The starting design was an antibody Fv directed at a carrier domain-containing protein from a Planctomycetota bacterium. It sat across a patch of helices and adjoining loops, with its heavy chain (HC) making most of the contacts and its light chain (LC) reaching one edge.

Target sequence: MSQAIPDVVYAALAAQLGIPAADLVRRQDDGLDRLGLDSHGLMRVLLDVERALGLPSLDLDDAALESPATLVAGVAAVARGP

Starting design: VH: QVQLQESGPGLVKPSETLSLTCTVSGGSVVGTRNIWGWIRQPPGKGLEWIGSIFYRRMTNYNPSLKSRVTISVDTSKNQFSLKMNSMTAADTAVYYCAREDYLSYDEDGGTSAFAFTYWGQGTLVTVSS VL: QSALTQPPSVSGAPGQRVAISCTGSSANIGSGSGIHWYQQLPRTAPKLLIYGGNKRPSGVPDRFSGSQSGTSASLVITGLQPEDEADYFCQSGFGPNTGGVFGTGTKVTVL

The predicted pose of the binder on its target:
């Protein structure tokens, strides 16, 4: 029972931010820093996503780290591979 | 194998900005497994965390210092840096750069896994006229 | 954010046991943050000694042990040796509303 990539990313963000996942979906274009995510929170999110999806270390570019939506897209791109 | 080396001026005048750089060897400052931090220690006193940076630009700052601190990364030189504005005599300290590791551990009640595992040797910064 | 409270000093003879307390609040220690301990030998950088309340990094002797309960943590040194004479700092881990607060520090003197 693997979860869809958006569901995994939003669950990880919700756990770190204390914001319901549904609210984060509505705010998917807000900056991660504006949502209250800091360095330690972002690293926890990436670790949680890696574990949930069975991925190796995520190597995302700066554009992927802007918002929930860009993070979902960046993780999806890594999960598909080259 | 990871080594950290602080560099910057040893003397800063009051009201001026401190700029320090940490050069990292044996690892990448943009790796996704490590957080890079600055800690200071006034002579004969305790340790104070200043701030940390993850990856390239996501930061976390000590709330008491946040208004005057900026931490940044220079990927081309594999360095991260501290700027601290409005220096006063109270800011005289040894400044350390350090790497934070996410350390897994079992269910013994602990929840945070970030600890400073590698430290630079420190550089004394004196704030004096 | 107040520093975590530690006794200023403790002492013991070689071979004895010493304990160092680290006391915080429900907002830092009591929030489930793991407590870390650092050893600082004279004129050197701190070294991680204990993490997550009770875990030893590789290379740290087993005479160092840590524990944590409620709003308090403890570092215990058994079989005290002259080279254990140093300053010891606890630190709350990073979590919501906690920023890695260090303790006030404890000087261990070997008599």
């Amino acid at each position: 029972m693997s979860q869809a990539i958006p569901d995994v990313v939003y669950a990880a963000l919700a756990a770190q931010l204390g914001i319901p996942a549904a609210d984060l979906v509505r705010r998917q274009d807000d900056g991660l820093d504006r949502l209250g995510l800091d360095s330690h929170g972002l690293m926890r999110v990436l670790l949680d996503v890696e574990r949930a999806l069975g991925l190796p270390s995520l190597d995302l570019d700066d554009a992927a780290l802007e918002s929930p939506a860009t993070l979902v897209a960046g993780v999806a791109a890594v999960a598909r591979g080259p | 194998q990871v080594q950290l080396q602080e560099s910057g001026p040893g003397l800063v005048k009051p009201s001026e900005t401190l700029s320090l750089t940490c050069t990292v060897s044996g690892g990448s400052v943009v790796g996704t497994r490590n957080i890079w931090g600055w800690i200071r220690q006034p002579p004969g006193k305790g340790l104070e965390w200043i701030g940390s940076i993850f990856y390239r630009r996501m930061t976390n700052y000590n709330p008491s210092l946040k208004s005057r601190v900026t931490i940044s990364v220079d990927t081309s030189k594999n360095q991260f840096s501290l700027k601290m504005n409005s220096m006063t005599a109270a800011d005289t300290a040894v400044y350390y750069c350090a790497r934070e590791d996410y350390l897994s551990y079992d269910e013994d009640g602990g929840t945070s896994a970030f600890a400073f595992t590698y430290w630079g040797q420190g550089t004394l910064v004196t704030v004096s006229s | 954010q107040s520093a975590l409270t530690q006794p200023p000093s403790v002492s013991g003879a070689p071979g004895q046991r010493v304990a160092i307390s680290c006391t915080g609040s429900s907002a830092n220690i009591g929030s489930g943050s793991g407590i870390h301990w650092y050893q600082q030998l004279p004129r050197t950088a701190p070294k991680l000694l204990i993490y997550g309340g009770n875990k030893r990094p590789s290379g740290v002797p087993d005479r160092f042990s840590g524990s944590q309960s409620g709003t308090s943590a403890s570092l215990v040194i058994t079989g005290l040796q002259p080279e254990d004479e140093a300053d010891y700092f606890c630190q709350s881990g990073f979590g919501p509303n906690t920023g890695g607060v260090f303790g006030t520090g404890t000087k261990v003197t070997v008599l």

All structures and effects on binding described here came from computational prediction, not from experiments. Residues are numbered sequentially along each chain, not by an antibody scheme; binder residues carry HC or LC, and unprefixed residues are the target's.

HC I35, HC F54, HC Y102 and HC F114 covered a largely hydrophobic face containing L42, M43, L46 and L47. Beside it, H40 formed hydrogen bonds with HC N60 and HC E100, and the backbones of S39 and HC T59 were hydrogen-bonded. Salt bridges joined HC R33 to E50 and HC R56 to D62. Each step modified the best design so far, called the parent.

Step 1 made the replacements LC F94Q and LC G95I. The phenylalanine had rested on H40 and bonded to R44 through its backbone, while the glycine grazed R44. Predicted binding was weaker, so the parent stayed. The glutamine kept the H40 contact but not the R44 bond, and the isoleucine found no steady partner. A branched residue in place of glycine may have strained the loop, though neither replacement was isolated.

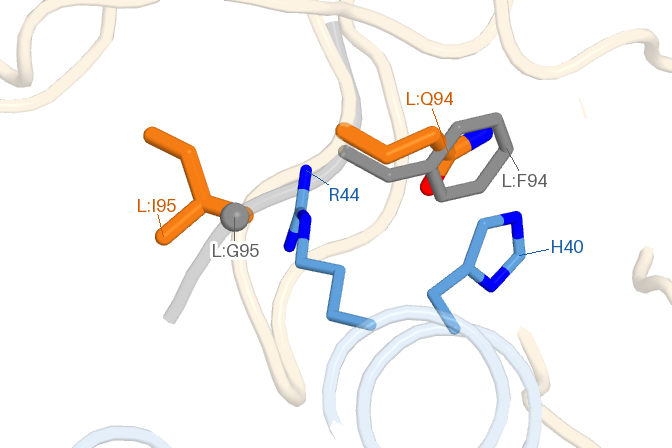
LC F94Q and LC G95I near H40 and R44, with old side chains gray, new ones orange and target residues blue. Dashes in these pictures mark polar contacts in a single prediction; only those that persist from model to model count as bonds in the text.

Step 2 combined HC N60Q with LC F94S. The asparagine had touched D38 and bonded to H40, which the phenylalanine also contacted. The pair was predicted to be deleterious and was dropped. Both new residues bonded to H40, and the glutamine also to D38, but HC T59 lost its backbone bond to S39. The longer glutamine may have pushed those backbones apart.

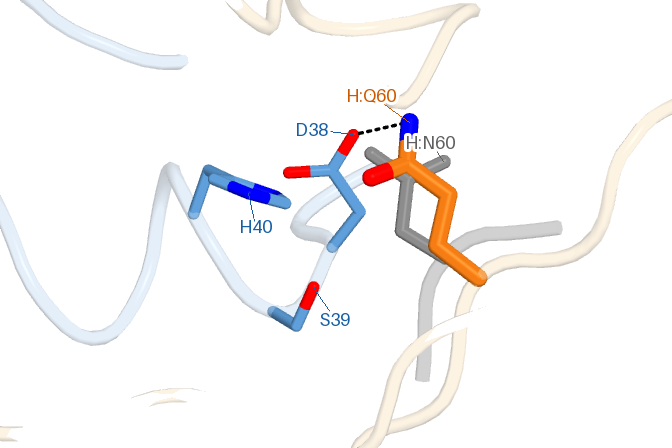
HC N60Q beside D38, S39 and H40.

Step 3 introduced HC G31T, where there had been no steady contact, and HC N60S, where asparagine met D38 and H40. This was predicted to strengthen binding, and the design became the parent. The threonine stayed free, while the serine bonded to D38 and to both the side chain and backbone of S39. A small hydroxyl plausibly suited this polar spot, although the threonine may have helped indirectly.

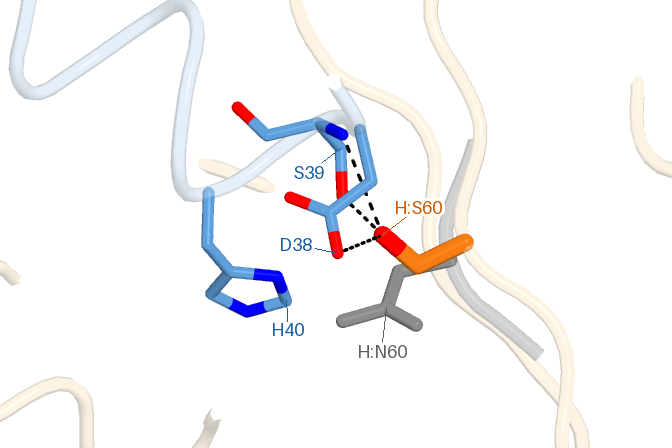
HC N60S beside D38, S39 and H40.

Step 4 tried LC G95L and LC N97D, at positions with no steady target contact in the parent. Predicted binding was essentially unchanged, and neither was kept. The new side chains also failed to engage the target, which probably explains the indifference.

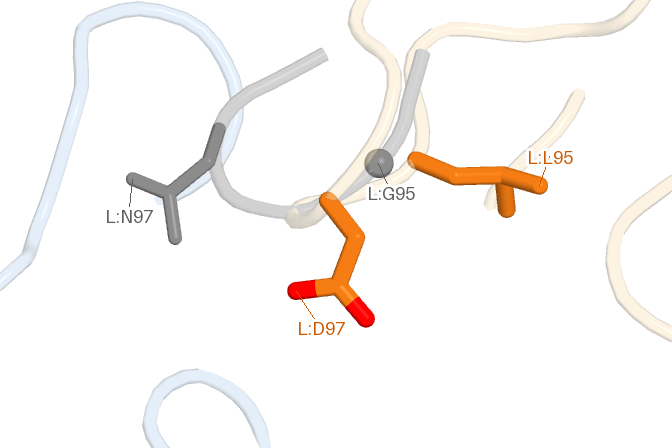
LC G95L and LC N97D, with no target residue near enough to show.

Step 5 made HC T59L and HC S60T. The threonine had supplied the backbone bond to S39, and the serine had bonded to D38 and S39. The combination was computed to be unfavorable and was discarded. HC L59 lost the backbone bond, and HC T60 still bonded to S39 but no longer to D38. Extra bulk probably disturbed this closely fitted stretch.

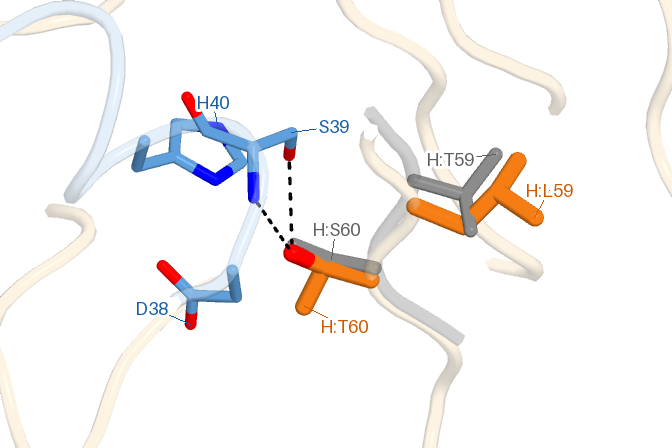
HC T59L and HC S60T near D38, S39 and H40.

Step 6 paired HC R33V with HC T59I, changing the residues that held E50 and the S39 backbone, respectively. The result was expected to be a weaker binder and was set aside. Both interactions vanished, leaving only glancing contacts. Either loss could have mattered, but the S39 backbone bond had also broken in steps 2 and 5, making it the likelier cause.

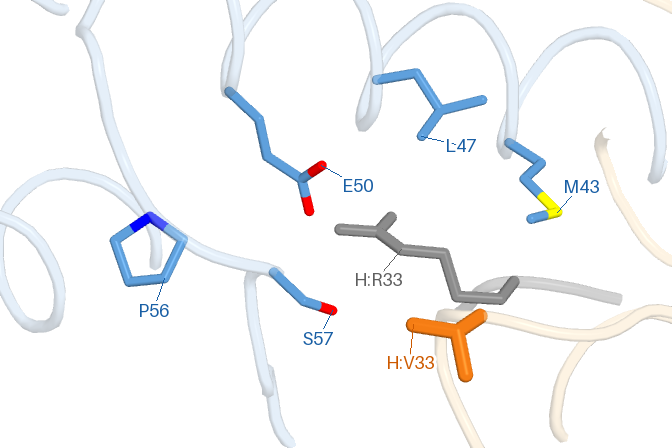
HC R33V among M43, L47, E50, P56 and S57.

In step 7 the replacements were HC I35L and HC S112R. The isoleucine had lain against H40 and M43, and the serine had no steady partner. They were predicted to be neutral, and the parent remained. The leucine additionally reached S39, the arginine met L47, and HC Y55 gained contacts, while HC T32 lost its bond to S57. The added contacts apparently brought little net benefit.

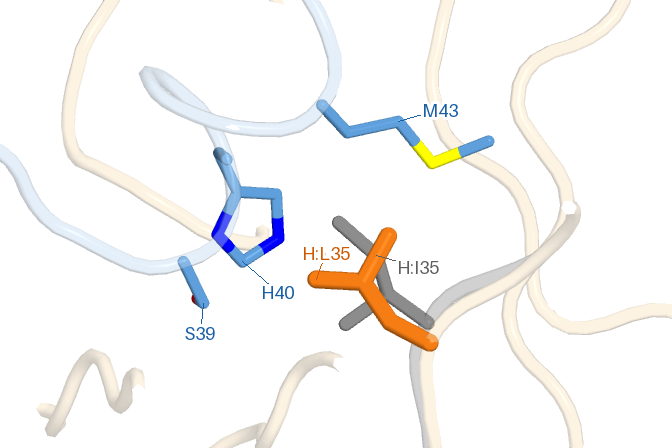
HC I35L against S39, H40 and M43.

Step 8 tested HC Y55D with LC F94Y. HC Y55 had touched L65 and bonded to the L60 backbone, while LC F94 contacted H40 and R44. Binding was predicted to weaken, and the pair was dropped. LC Y94 preserved its predecessor's contacts, but HC D55 sat close to D62. Repulsion between the two carboxylates was the likely cost.

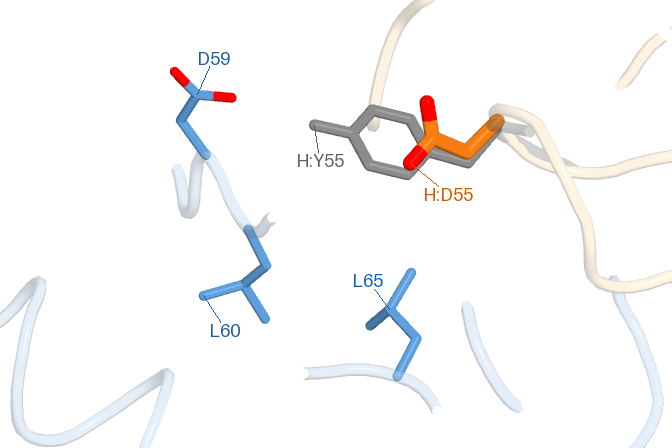
HC Y55D near D59, L60 and L65.

Step 9 brought together HC F54L, HC M58F and LC G99P. The phenylalanine had covered S39, L42, M43 and L46; the methionine had touched L32, D33, D38, S39 and L42; the glycine had no steady contact. Predicted binding was stronger, and all three entered the parent. The leucine gave up L46, the new ring lay against L32, D33, L42 and L65, and the proline made no steady contact. HC T31 also gained a bond to D59, and HC T32 to the L60 backbone. Shrinking one hydrophobic residue while enlarging its neighbor may have improved the fit around L42, but the credit could not be divided.

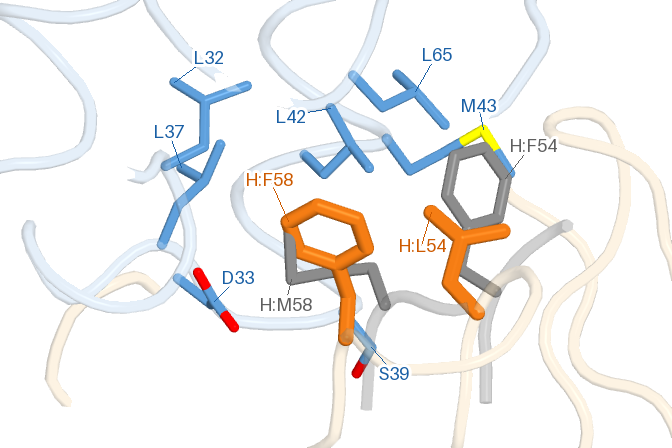
HC M58F and HC F54L among L32, D33, L37, S39, L42, M43 and L65.

Step 10 made HC L54K, where leucine lay on S39, L42 and M43, and LC G95A, where glycine brushed R44. The effect was computed to be neutral, and neither was retained. Both new residues kept the same partners, though contacts shifted elsewhere. The hydrocarbon stem of lysine presumably stood in for leucine.

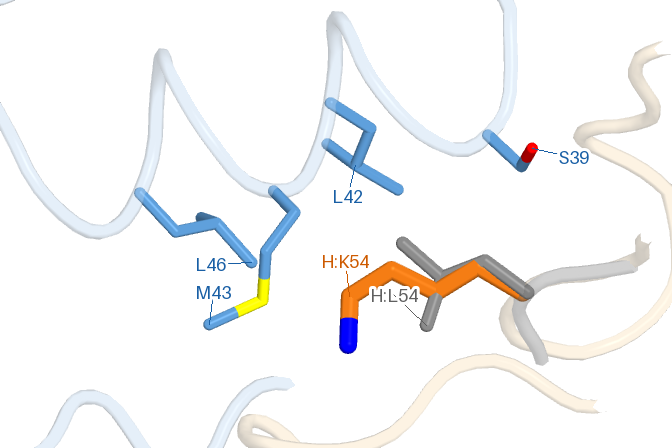
HC L54K beside S39, L42, M43 and L46.

Step 11 combined the reversion HC L54F with HC E100N. The leucine had touched S39, L42 and M43, and the glutamate had bonded to H40. Predicted binding was much weaker, so the parent stood. The phenylalanine regained L46 and the asparagine still bonded to H40, but HC T31 let go of D59 and HC T32 of L60. The restored ring may have been crowded by HC F58, or H40 may have preferred a longer, charged partner; this step could not separate the two.

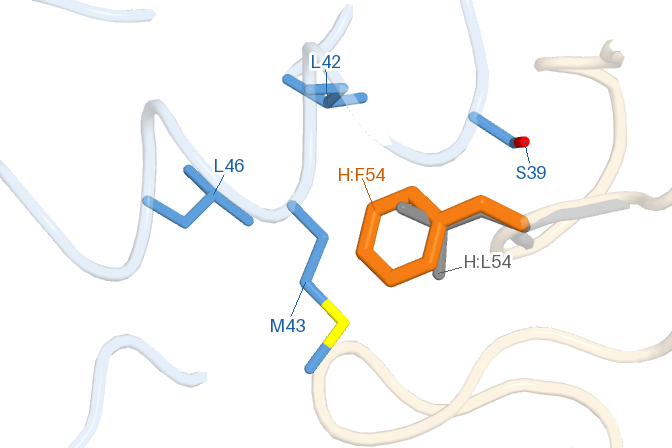
HC L54F beside S39, L42, M43 and L46.

Step 12 introduced HC R33K, HC T111S and HC S112R. Only the original arginine had steady contacts, bridging to E50 and leaning on S57. The set was predicted to be neutral and was not kept. The lysine merely skimmed M43 and S57, while HC R112 reached L47. The E50 salt bridge thus seemed dispensable, unless the new contact compensated.

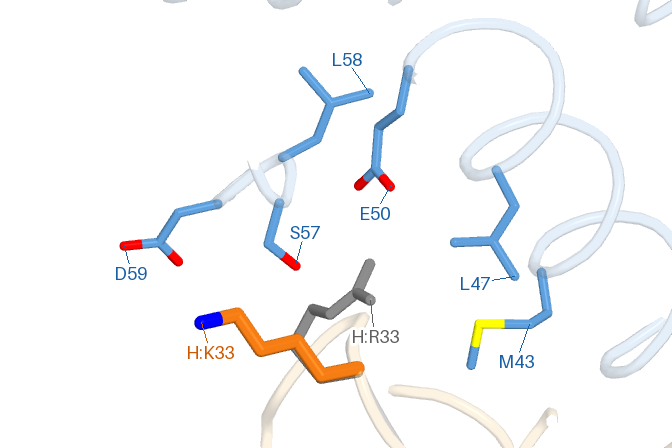
HC R33K among M43, L47, E50, S57, L58 and D59.

Step 13 tried HC R33G and HC Y55P. The arginine had engaged E50 and S57, and the tyrosine had lain along D61, D62 and L65, bonding to the D62 backbone. This design was expected to be a weaker binder and was rejected. The glycine only grazed L47 and R51, the proline had no steady contact, and the antibody sat differently on the target. Loosening one loop's backbone while constraining another may have reshaped the binding surface.

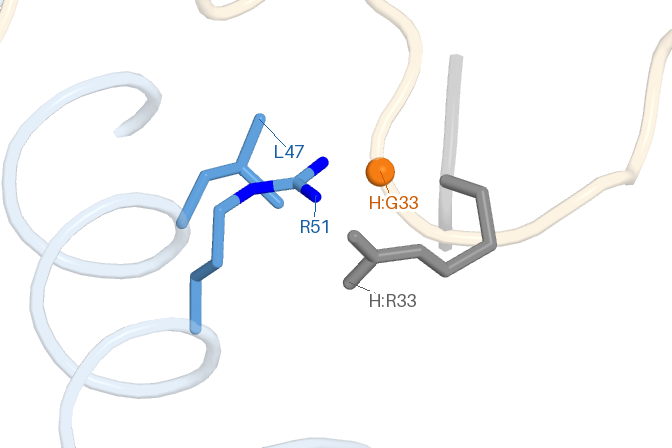
HC R33G near L47 and R51, with the parent superimposed on the new pose.

Step 14 paired HC D108E with LC F94L. The aspartate had brushed R51, and the phenylalanine had contacted H40 and R44. Predicted binding stayed about level, and the parent was retained. Neither new residue held the target steadily, and HC R33 lost its bridge to E50. Those interactions were apparently not essential in this parent.

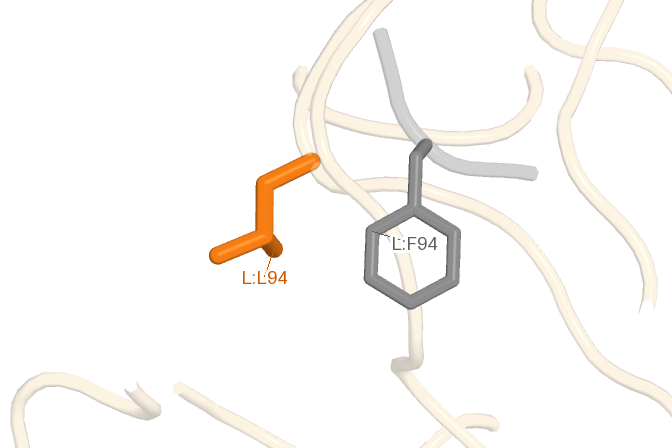
LC F94L, with the parent superimposed on the new pose and no target residue near enough to show.

Step 15 made HC R56I, HC Y102W and HC G109D. The arginine had formed a salt bridge with D62, the tyrosine had rested on L47, and the glycine backbone had bonded to R51. Together they were computed to be neutral and were not carried forward. The D62 and R51 bonds disappeared, but the tryptophan kept L47, which HC F114 now also reached, and HC Y105 met R51. New packing may have offset the polar losses.

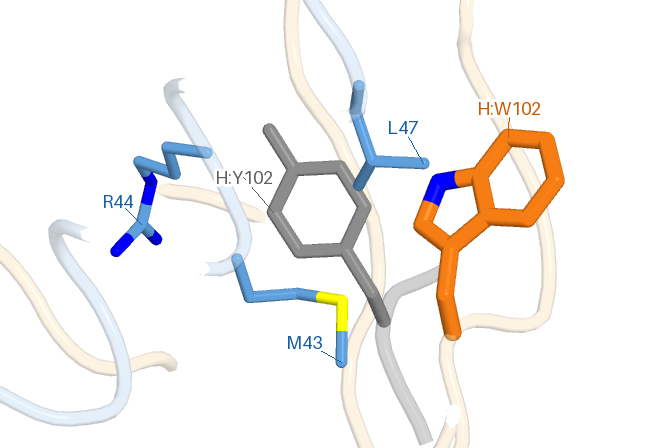
HC Y102W beside M43, R44 and L47.

Step 16 combined HC I35L with HC Y55G. The isoleucine had touched S39, H40 and M43, and the tyrosine D61, D62 and L65. The pair was predicted to be beneficial and gave the new parent. The leucine kept the same partners, and the glycine had no steady ones. Elsewhere, HC R33 switched its salt bridge from E50 to D59, and HC F58 and HC S60 gained contacts with S39. Removing the ring may have let neighboring residues settle more closely, though the leucine could also have contributed.

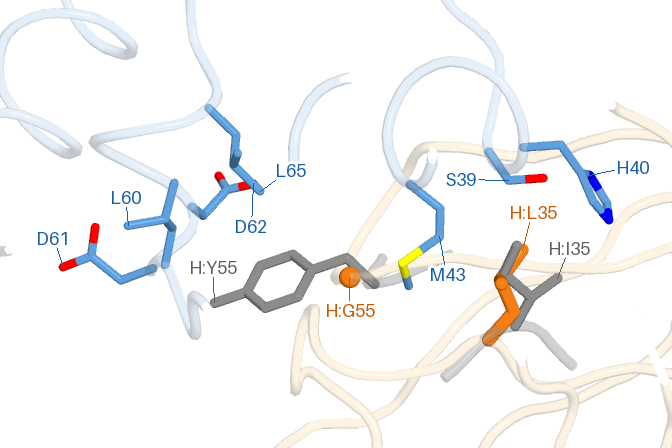
HC I35L and HC Y55G with S39, H40, M43, L60, D61, D62 and L65.

Step 17 tested HC R33S and LC P96G. The arginine had held S57 and D59, and the proline had rested on R44. Little change in binding was predicted, so the parent stayed. The serine kept a bond to S57, the glycine backbone bonded to R44, and HC Y102 and HC G109 gained contacts with M43 and R51, respectively. These may have balanced the lost salt bridge.

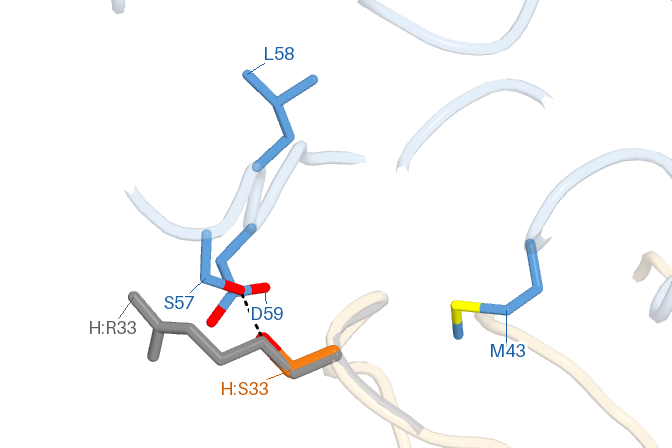
HC R33S near M43, S57, L58 and D59.

Step 18 introduced HC Y102L and LC I35V. The tyrosine had bonded to R44 and lain against it and L47, while the isoleucine had no steady target contact. The replacements were predicted to be neutral and were not adopted. The leucine covered M43, R44 and L47, the valine stayed off the target, and other residues of the HC loop bonded to R44 and R51. Hydrophobic coverage seemed to matter more here than the hydroxyl.

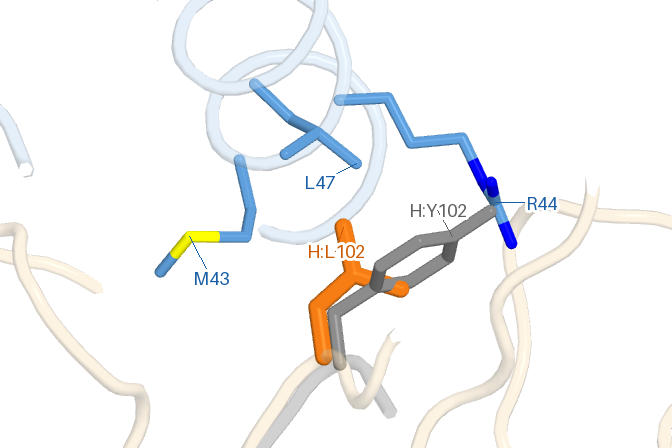
HC Y102L beside M43, R44 and L47.

The best design overall came from step 16 and carried HC G31T, HC I35L, HC F54L, HC Y55G, HC M58F, HC N60S and LC G99P. Its interface was modelled with confidence, and it was expected to be a much stronger binder than the starting design.

Final design: VH: QVQLQESGPGLVKPSETLSLTCTVSGGSVVTTRNLWGWIRQPPGKGLEWIGSILGRRFTSYNPSLKSRVTISVDTSKNQFSLKMNSMTAADTAVYYCAREDYLSYDEDGGTSAFAFTYWGQGTLVTVSS VL: QSALTQPPSVSGAPGQRVAISCTGSSANIGSGSGIHWYQQLPRTAPKLLIYGGNKRPSGVPDRFSGSQSGTSASLVITGLQPEDEADYFCQSGFGPNTPGVFGTGTKVTVL

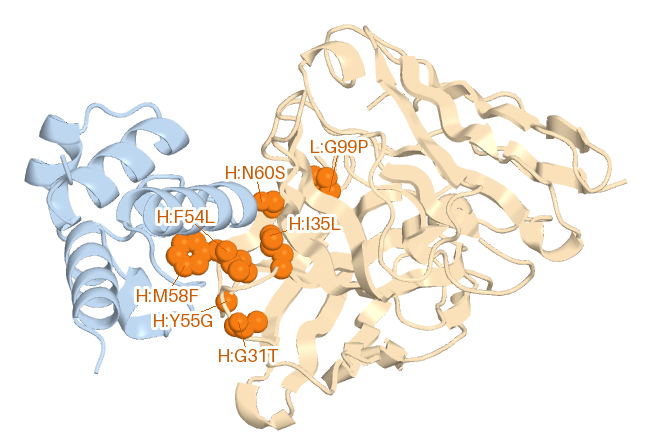
The final complex, with the target pale blue, the binder pale orange and side chains that differ from the start shown as orange spheres.

For this target, the predictions favored a close polar fit around S39 and H40, flanked by hydrophobic packing, although replacements always came in groups and individual roles remain inferences. The polar fit came from the HC T59 backbone, a small serine at HC 60 and glutamate at HC 100. The favored packing used leucines at HC 35 and HC 54 around M43, phenylalanine at HC 58 against L32, L42 and L65, and HC F114 over H40, M43 and R44. HC T31 and HC T32 hydrogen-bonded to the loop from L58 to L60, and HC 55 needed no side chain. HC 102 accepted aromatic or aliphatic residues against L47, and the salt bridges of HC R33 and HC R56 appeared replaceable.

The predictions disfavored designs with bulkier residues at HC 59 or HC 60, an acid at HC 55 beside D62, or proline there combined with glycine at HC 33. Both designs with a polar, nonaromatic residue at LC 94 also had weaker predicted binding. The combination to avoid most was phenylalanine restored at HC 54, alongside HC F58, together with asparagine in place of HC E100.